# A nanobody against a Corynebacterium globin

A tyrosine stands out on the helical surface of the target, a globin from Corynebacterium, in a site it shares with methionines, glutamates and arginines. The binder is a nanobody, numbered sequentially along its chain rather than by an antibody scheme. All structures and binding effects here come from computation, not experiment.

Target sequence: MYEALGGDAFFRRLVSGFYQQVRKDDLIGPMYPEDDWDGAEDRLRWFLAQYWGGPTTYNEQRGAPMLRRRHLPYPIGMAEAERWLELMNRSLDQFTAEELNEEQRGALVNHMERVAYMTINQPGEHPGMPTKRNLL

Starting binder: EVQLQESGGGLVQAGGSLRLSCAASGSSISDRLAGWYRQAPGKQREVVAVILQDGDAFYVDSVKGRFTISRDNAKNTVYLQMNSLKPEDTAVYYCNVRNKSRFNEREWGKGTLVTVSS

Each candidate is built on and compared with the reference, the best design so far. Changes are always to the binder.

## CDR3 and CDR2

Problem: Rate arginine 98 to methionine, with phenylalanine 103 to aspartate, as positive, negative or null for affinity.

Solution: Strongly negative, most likely. In CDR3, Arg98 forms a salt bridge with target Glu113, while Phe103 rests against target Glu82, Leu85, Glu113 and Tyr117. Their replacements hardly reach the target. Either loss could be responsible, and the starting binder remains the reference.

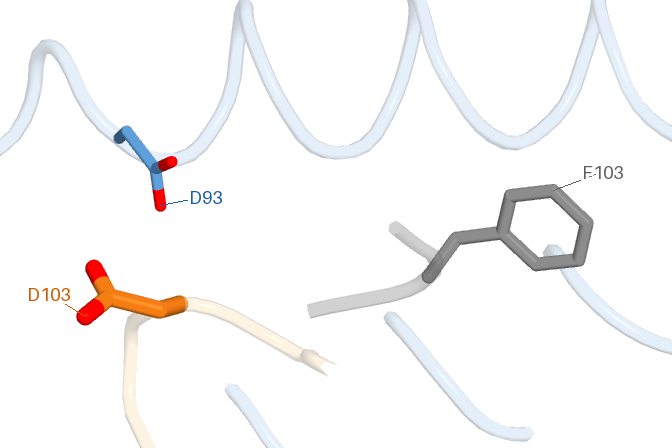
Phenylalanine 103 to aspartate near target Asp93, with the old binder laid onto the new pose (old side chain gray, new orange, target blue). Only one of the repeated predictions is pictured each time, with dashes for its possible hydrogen bonds; the text counts only contacts that most of the models share.

Problem: Predict how leucine 52 to methionine, glutamine 53 to arginine and phenylalanine 103 to proline together shift affinity.

Solution: Upward; affinity likely rises, and this candidate becomes the reference. In CDR2, Met52 extends leucine's contact with target Arg114 to Glu113 and Tyr117, while Arg53 loses glutamine's hydrogen bond to target Asn110. Pro103 trades phenylalanine's partners for target Asn89 and Val109. Flexible methionine may fit better, but no change is isolated.

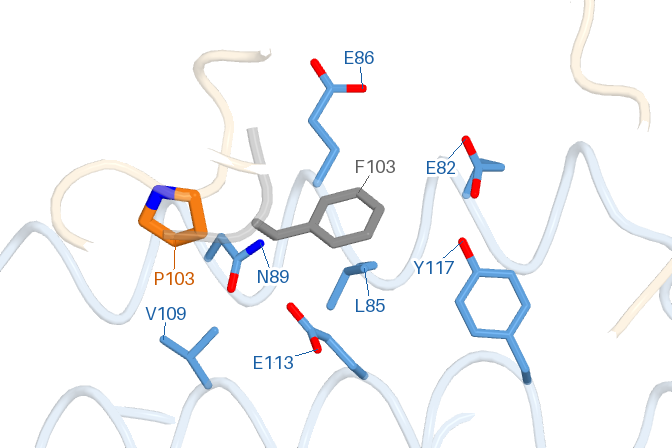
Phenylalanine 103 to proline, with target Leu85, Asn89, Val109 and Tyr117.

Problem: May I ask whether arginine 53 to alanine, with phenylalanine 58 to tyrosine, is bad news for binding?

Solution: Yes, predicted binding weakens, so the reference stays. Ala53 gives up a marginal contact with target Asn110, and Tyr58 keeps phenylalanine's target partners, Met78, Tyr117, Ile120 and Asn121. Elsewhere, binder Asp56 loses a salt bridge and binder Arg98 gains one, leaving no clear explanation.

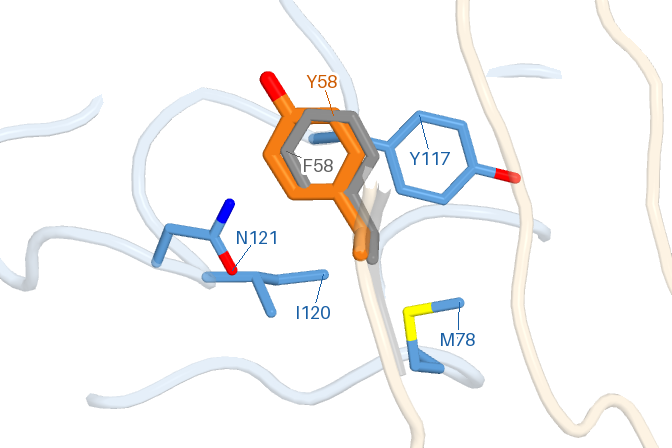
Phenylalanine 58 to tyrosine, with target Met78, Tyr117, Ile120 and Asn121.

Problem: What verdict would you give aspartate 54 to serine with tyrosine 59 to arginine?

Solution: Unfavourable; modelled binding falls steeply, and both are dropped. Neutral serine cannot replace the salt bridge from Asp54 to target Arg114. Binder position 59 only grazes the target before and after, so the lost charge pair seems the likelier cause.

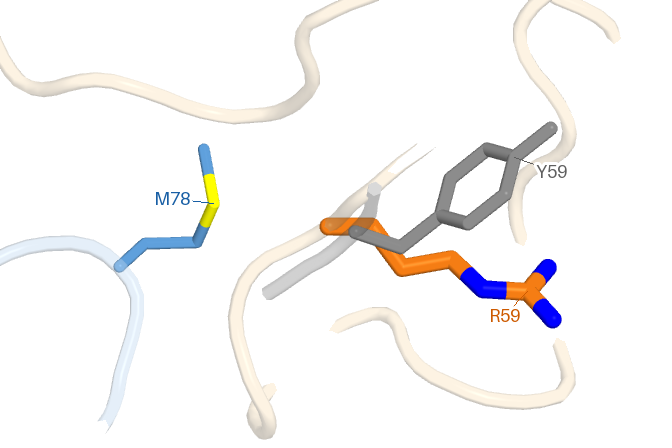
Tyrosine 59 to arginine, with target Met78.

## Around target Glu113

Problem: Does arginine 98 to leucine weaken or strengthen the association?

Solution: It is predicted to weaken it greatly, and arginine stays. Arg98 lies against target Leu85, whereas Leu98 meets target Glu113. Binder Asn104 also loses its hydrogen bonds to target Glu86 and Asn89, suggesting that the long, charged arginine helps position the rest of CDR3.

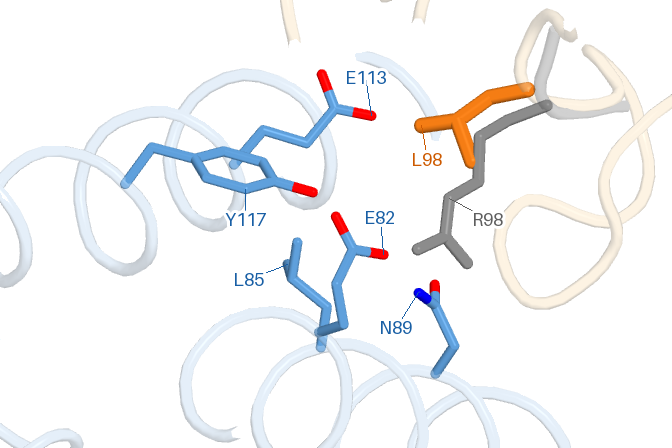
Arginine 98 to leucine, with target Glu82, Leu85, Asn89 and Glu113.

Problem: Does leucine 33 to threonine help or hurt?

Solution: It hurts predicted binding and is not kept. This CDR1 position exchanges packing against target Glu113 for a hydrogen bond to it. Binder Arg98 gains salt bridges, but framework Tyr37 and Val47 lose contacts with target Glu82. The new polar bonds apparently fail to repay those losses.

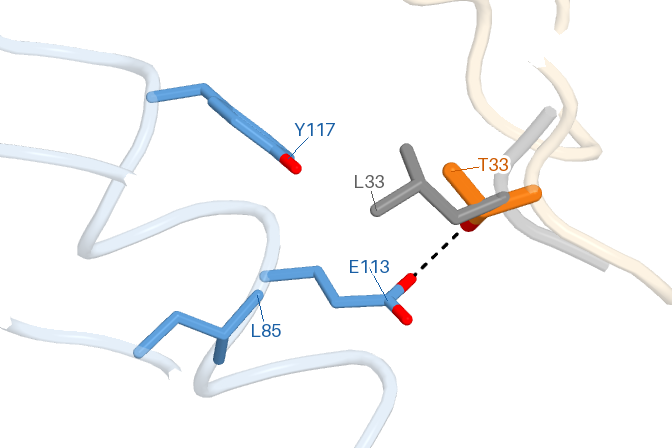
Leucine 33 to threonine, with target Leu85, Glu113 and Tyr117.

Problem: Rate leucine 33 to histidine, methionine 52 to tyrosine and proline 103 to glutamate, together, as positive, negative or null for affinity.

Solution: Strongly negative, most likely, so the reference holds. The binder docks differently: His33 moves from target Glu113 to Glu86, and Tyr52 leaves the target's Arg114 region for Arg90 and Asp93. Glu103 sits near target Asp93, where like charges may repel. Such a rearrangement prevents blaming any one change.

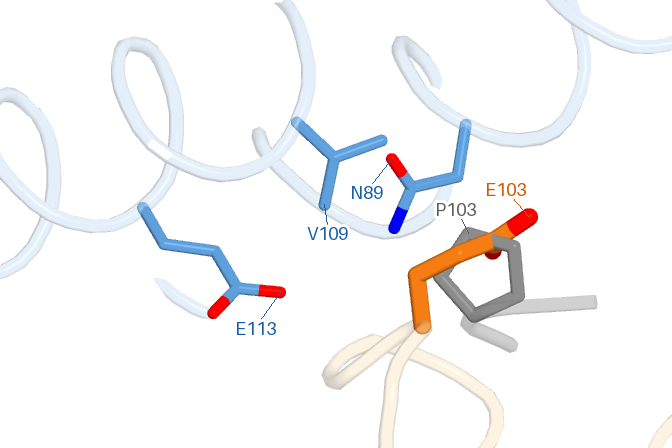
Proline 103 to glutamate, with target Asn89, Val109 and Glu113.

Problem: Predict the direction in which arginine 53 to leucine, with arginine 98 to tryptophan, shifts affinity.

Solution: Downward; affinity likely drops sharply, and neither is kept. In the reference, Arg53 brushes target Asn110 and Arg98 touches target Leu85. The candidate cannot be placed reliably, so its contacts are unknown, though the result fits the other replacements of Arg98.

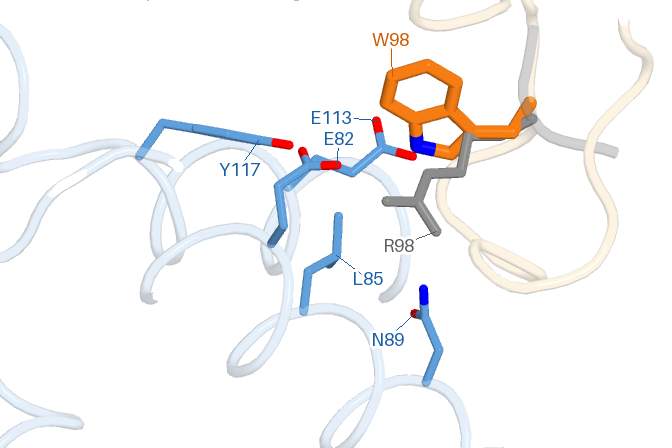
Arginine 98 to tryptophan, laid onto the earlier design's pose, with target Glu82, Leu85 and Tyr117.

Problem: Would you say that leucine 33 to isoleucine, with serine 101 to glutamine, is bad news for binding?

Solution: No, it is predicted to be neither good nor bad, and the reference stands. Ile33 preserves leucine's packing against target Glu113, as suits a similar hydrophobic side chain. The longer Gln101 makes fuller contact with target Arg105 than serine does, without evident net benefit.

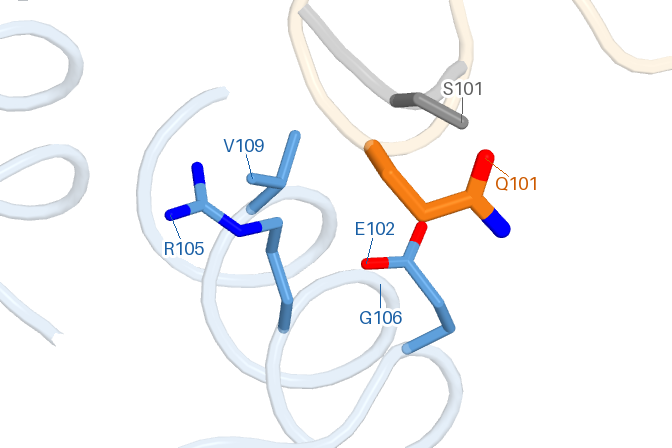
Serine 101 to glutamine, with target Glu102, Arg105 and Val109.

## Salt bridges and hydrogen bonds of the loops

Problem: What verdict would you give aspartate 54 to alanine?

Solution: Unfavourable; computed binding goes far down, and aspartate stays. Alanine loses the salt bridge to target Arg114 and finds no lasting contact. Gains elsewhere do not compensate, and because this change comes alone, it strongly suggests that the charge pair matters.

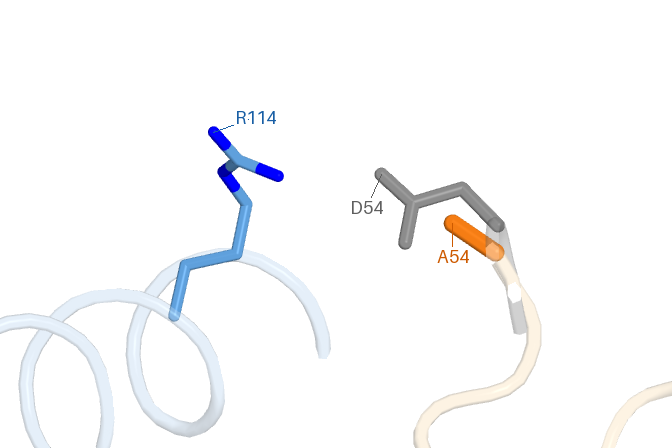
Aspartate 54 to alanine, with target Arg114.

Problem: Does aspartate 54 to tyrosine, with asparagine 104 to tyrosine, weaken or strengthen the association?

Solution: It is expected to weaken it greatly, so both are discarded. The changes remove the acid paired with target Arg114 and the asparagine that hydrogen-bonds to target Asn89 and the Glu86 backbone. No dependable arrangement emerges to show what either tyrosine does.

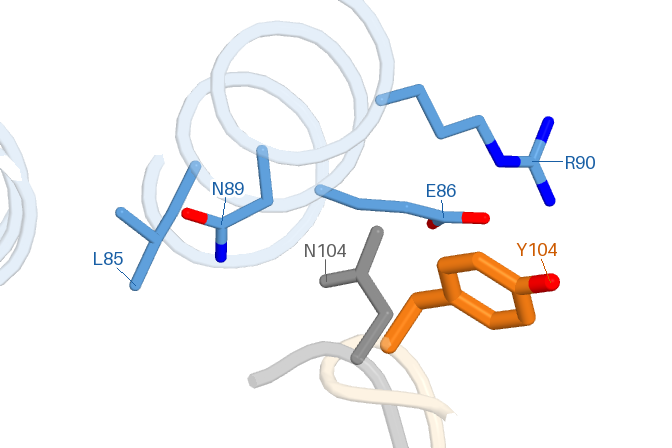
Asparagine 104 to tyrosine, with target Leu85, Glu86, Asn89 and Arg90.

Problem: Does arginine 106 to glutamine help or hurt?

Solution: It helps predicted binding and enters the reference. In CDR3, Arg106 forms a salt bridge with target Glu82, whereas Gln106 has no steady partner. However, binder Arg98 takes over that bridge, and binder Ser101 gains hydrogen bonds to target Glu102 and Arg105. Perhaps the two arginines compete for one acid, and removing one lets the loop settle.

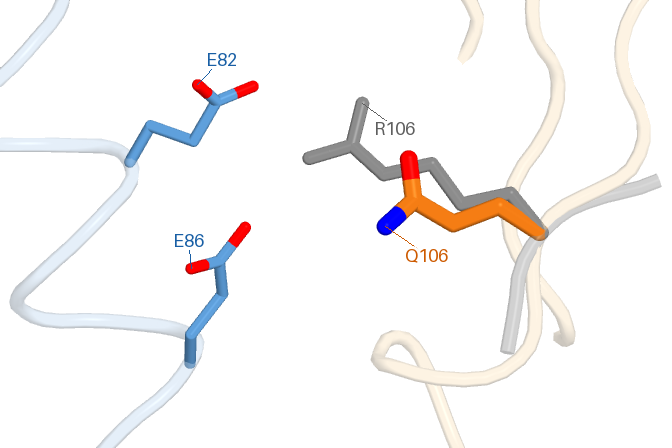
Arginine 106 to glutamine, with target Glu82 and Glu86.

## The CDR3 tip and neighbouring loops

Problem: Rate serine 101 to leucine, with proline 103 to leucine, as positive, negative or null for affinity.

Solution: Null, most likely, and neither is carried forward. Leu101 keeps the backbone hydrogen bond to target Arg105 but replaces serine's bond to target Glu102 with packing. Leu103 retains proline's target partners, Leu85, Asn89 and Val109, and adds Glu113. Extra packing may offset the lost bond.

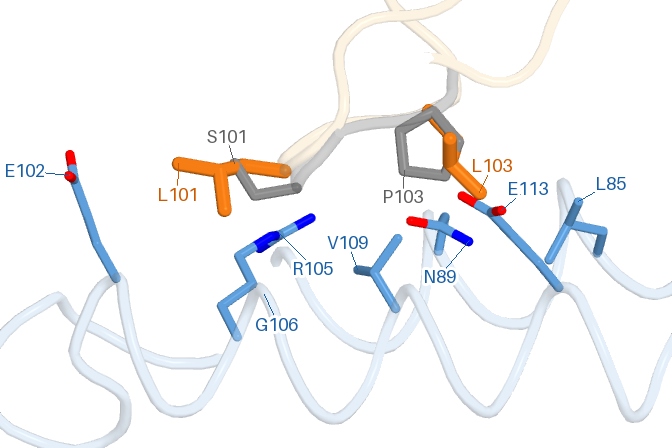
Serine 101 to leucine and proline 103 to leucine, with target Leu85, Glu102, Arg105 and Val109.

Problem: Predict how leucine 33 to lysine, with arginine 53 to alanine, shifts affinity.

Solution: In neither direction; affinity is likely about unchanged, and the reference remains. Here Arg53 has a salt bridge to target Glu113, which alanine loses. Lys33 supplies one to the same residue, preserves leucine's packing and hydrogen-bonds to target Tyr117. One positive charge plausibly substitutes for the other.

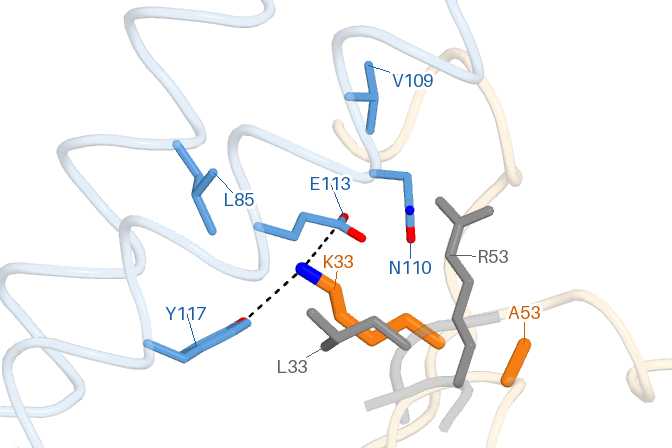
Leucine 33 to lysine and arginine 53 to alanine, with target Asn110, Glu113 and Tyr117.

Problem: May I ask whether tyrosine 59 to aspartate, with proline 103 to tyrosine, is bad news for binding?

Solution: No, it is good news for predicted binding, and both join the reference. Tyr103 keeps proline's contacts with target Leu85 and Asn89 and trades Val109 for Glu86. It also hydrogen-bonds to target Tyr117 and, through its backbone, to Asn89. Binder position 59 still only skims target Met78, so the ring with its polar tip seems the likelier contributor, although it is not tested alone.

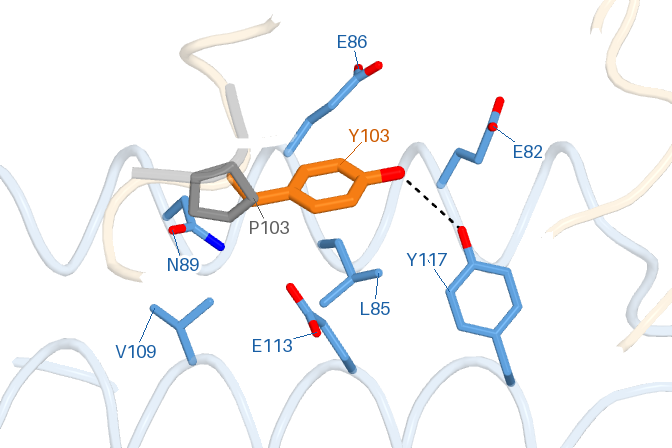
Proline 103 to tyrosine, with target Leu85, Glu86, Asn89 and Tyr117.

Problem: What verdict would you give serine 101 to arginine, arginine 102 to valine and tyrosine 103 to arginine together?

Solution: Unfavourable; modelled binding drops greatly, and none is kept. The binder shifts, losing Ser101's hydrogen bonds, Arg102's salt bridges to target Asp93 and Glu102, and Tyr103's packing. The new arginines scarcely meet the target and valine has no stable contact, so the loop tip appears to disengage.

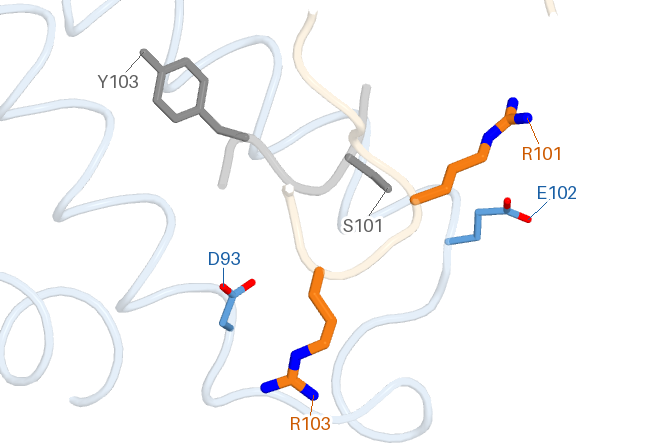
Tyrosine 103 to arginine and serine 101 to arginine near target Asp93 and Glu102, with the old binder laid onto the new pose.

Problem: Does leucine 33 to tyrosine, with asparagine 104 to lysine, weaken or strengthen the association?

Solution: It is predicted to weaken it greatly, leaving the reference in place. Tyr33 keeps leucine's contacts and gains a hydrogen bond to target Tyr117, while binder Tyr103 loses its own. Lys104 forfeits asparagine's hold on target Glu86. Competition between the binder's tyrosines or the loss of Asn104 could explain the drop.

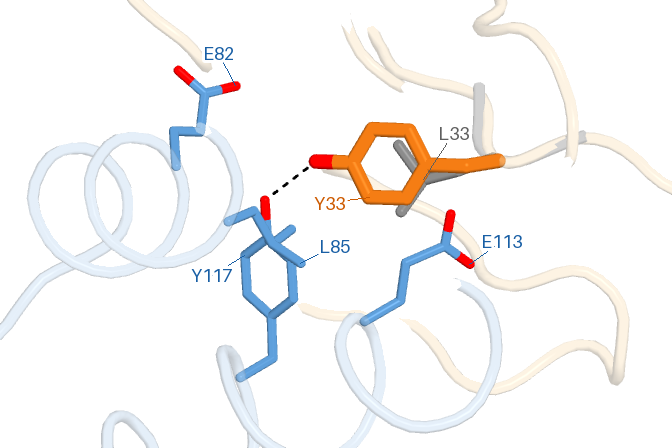
Leucine 33 to tyrosine, with target Glu82, Leu85, Glu113 and Tyr117.

## The whole interface

The best design, predicted to bind far better than the start, carries leucine 52 to methionine, glutamine 53 to arginine, tyrosine 59 to aspartate, phenylalanine 103 to tyrosine and arginine 106 to glutamine.

Final binder: EVQLQESGGGLVQAGGSLRLSCAASGSSISDRLAGWYRQAPGKQREVVAVIMRDGDAFDVDSVKGRFTISRDNAKNTVYLQMNSLKPEDTAVYYCNVRNKSRYNEQEWGKGTLVTVSS

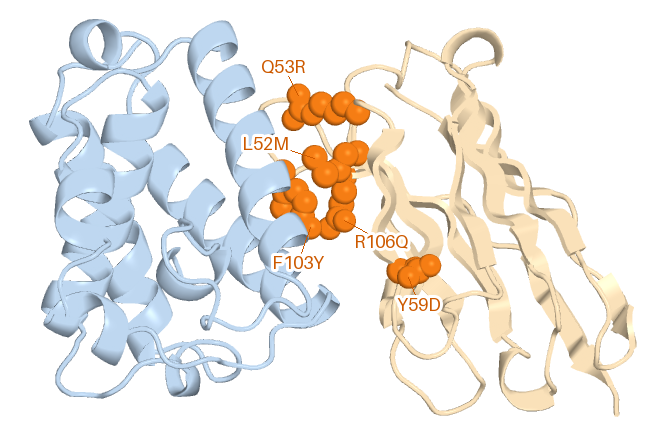
The final complex, with the target pale blue, the binder pale orange and side chains that differ from the start as orange spheres.

The predictions most clearly favor binder Asp54 facing target Arg114, binder Arg98 facing target Glu82, and glutamine over arginine at binder position 106. At the CDR3 tip they favor an uncharged residue that packs well at 103, with tyrosine in the best design, flanked by Arg102 for the target's acids and Asn104 for its Glu86 backbone. That evidence comes from combined changes.

Hydrophobic binder residues Val47, Val50 and Phe58 cover target Met78, while binder Met52 lies against target Arg114. Binder position 33 appears to suit leucine, isoleucine or lysine, whose carbon chains rest on target Glu113.

The predictions argue against replacing binder Asp54 or Arg98 and against threonine at 33. Less certainly, they disfavor a charge at 103, a ring at 33 and a large residue at 104.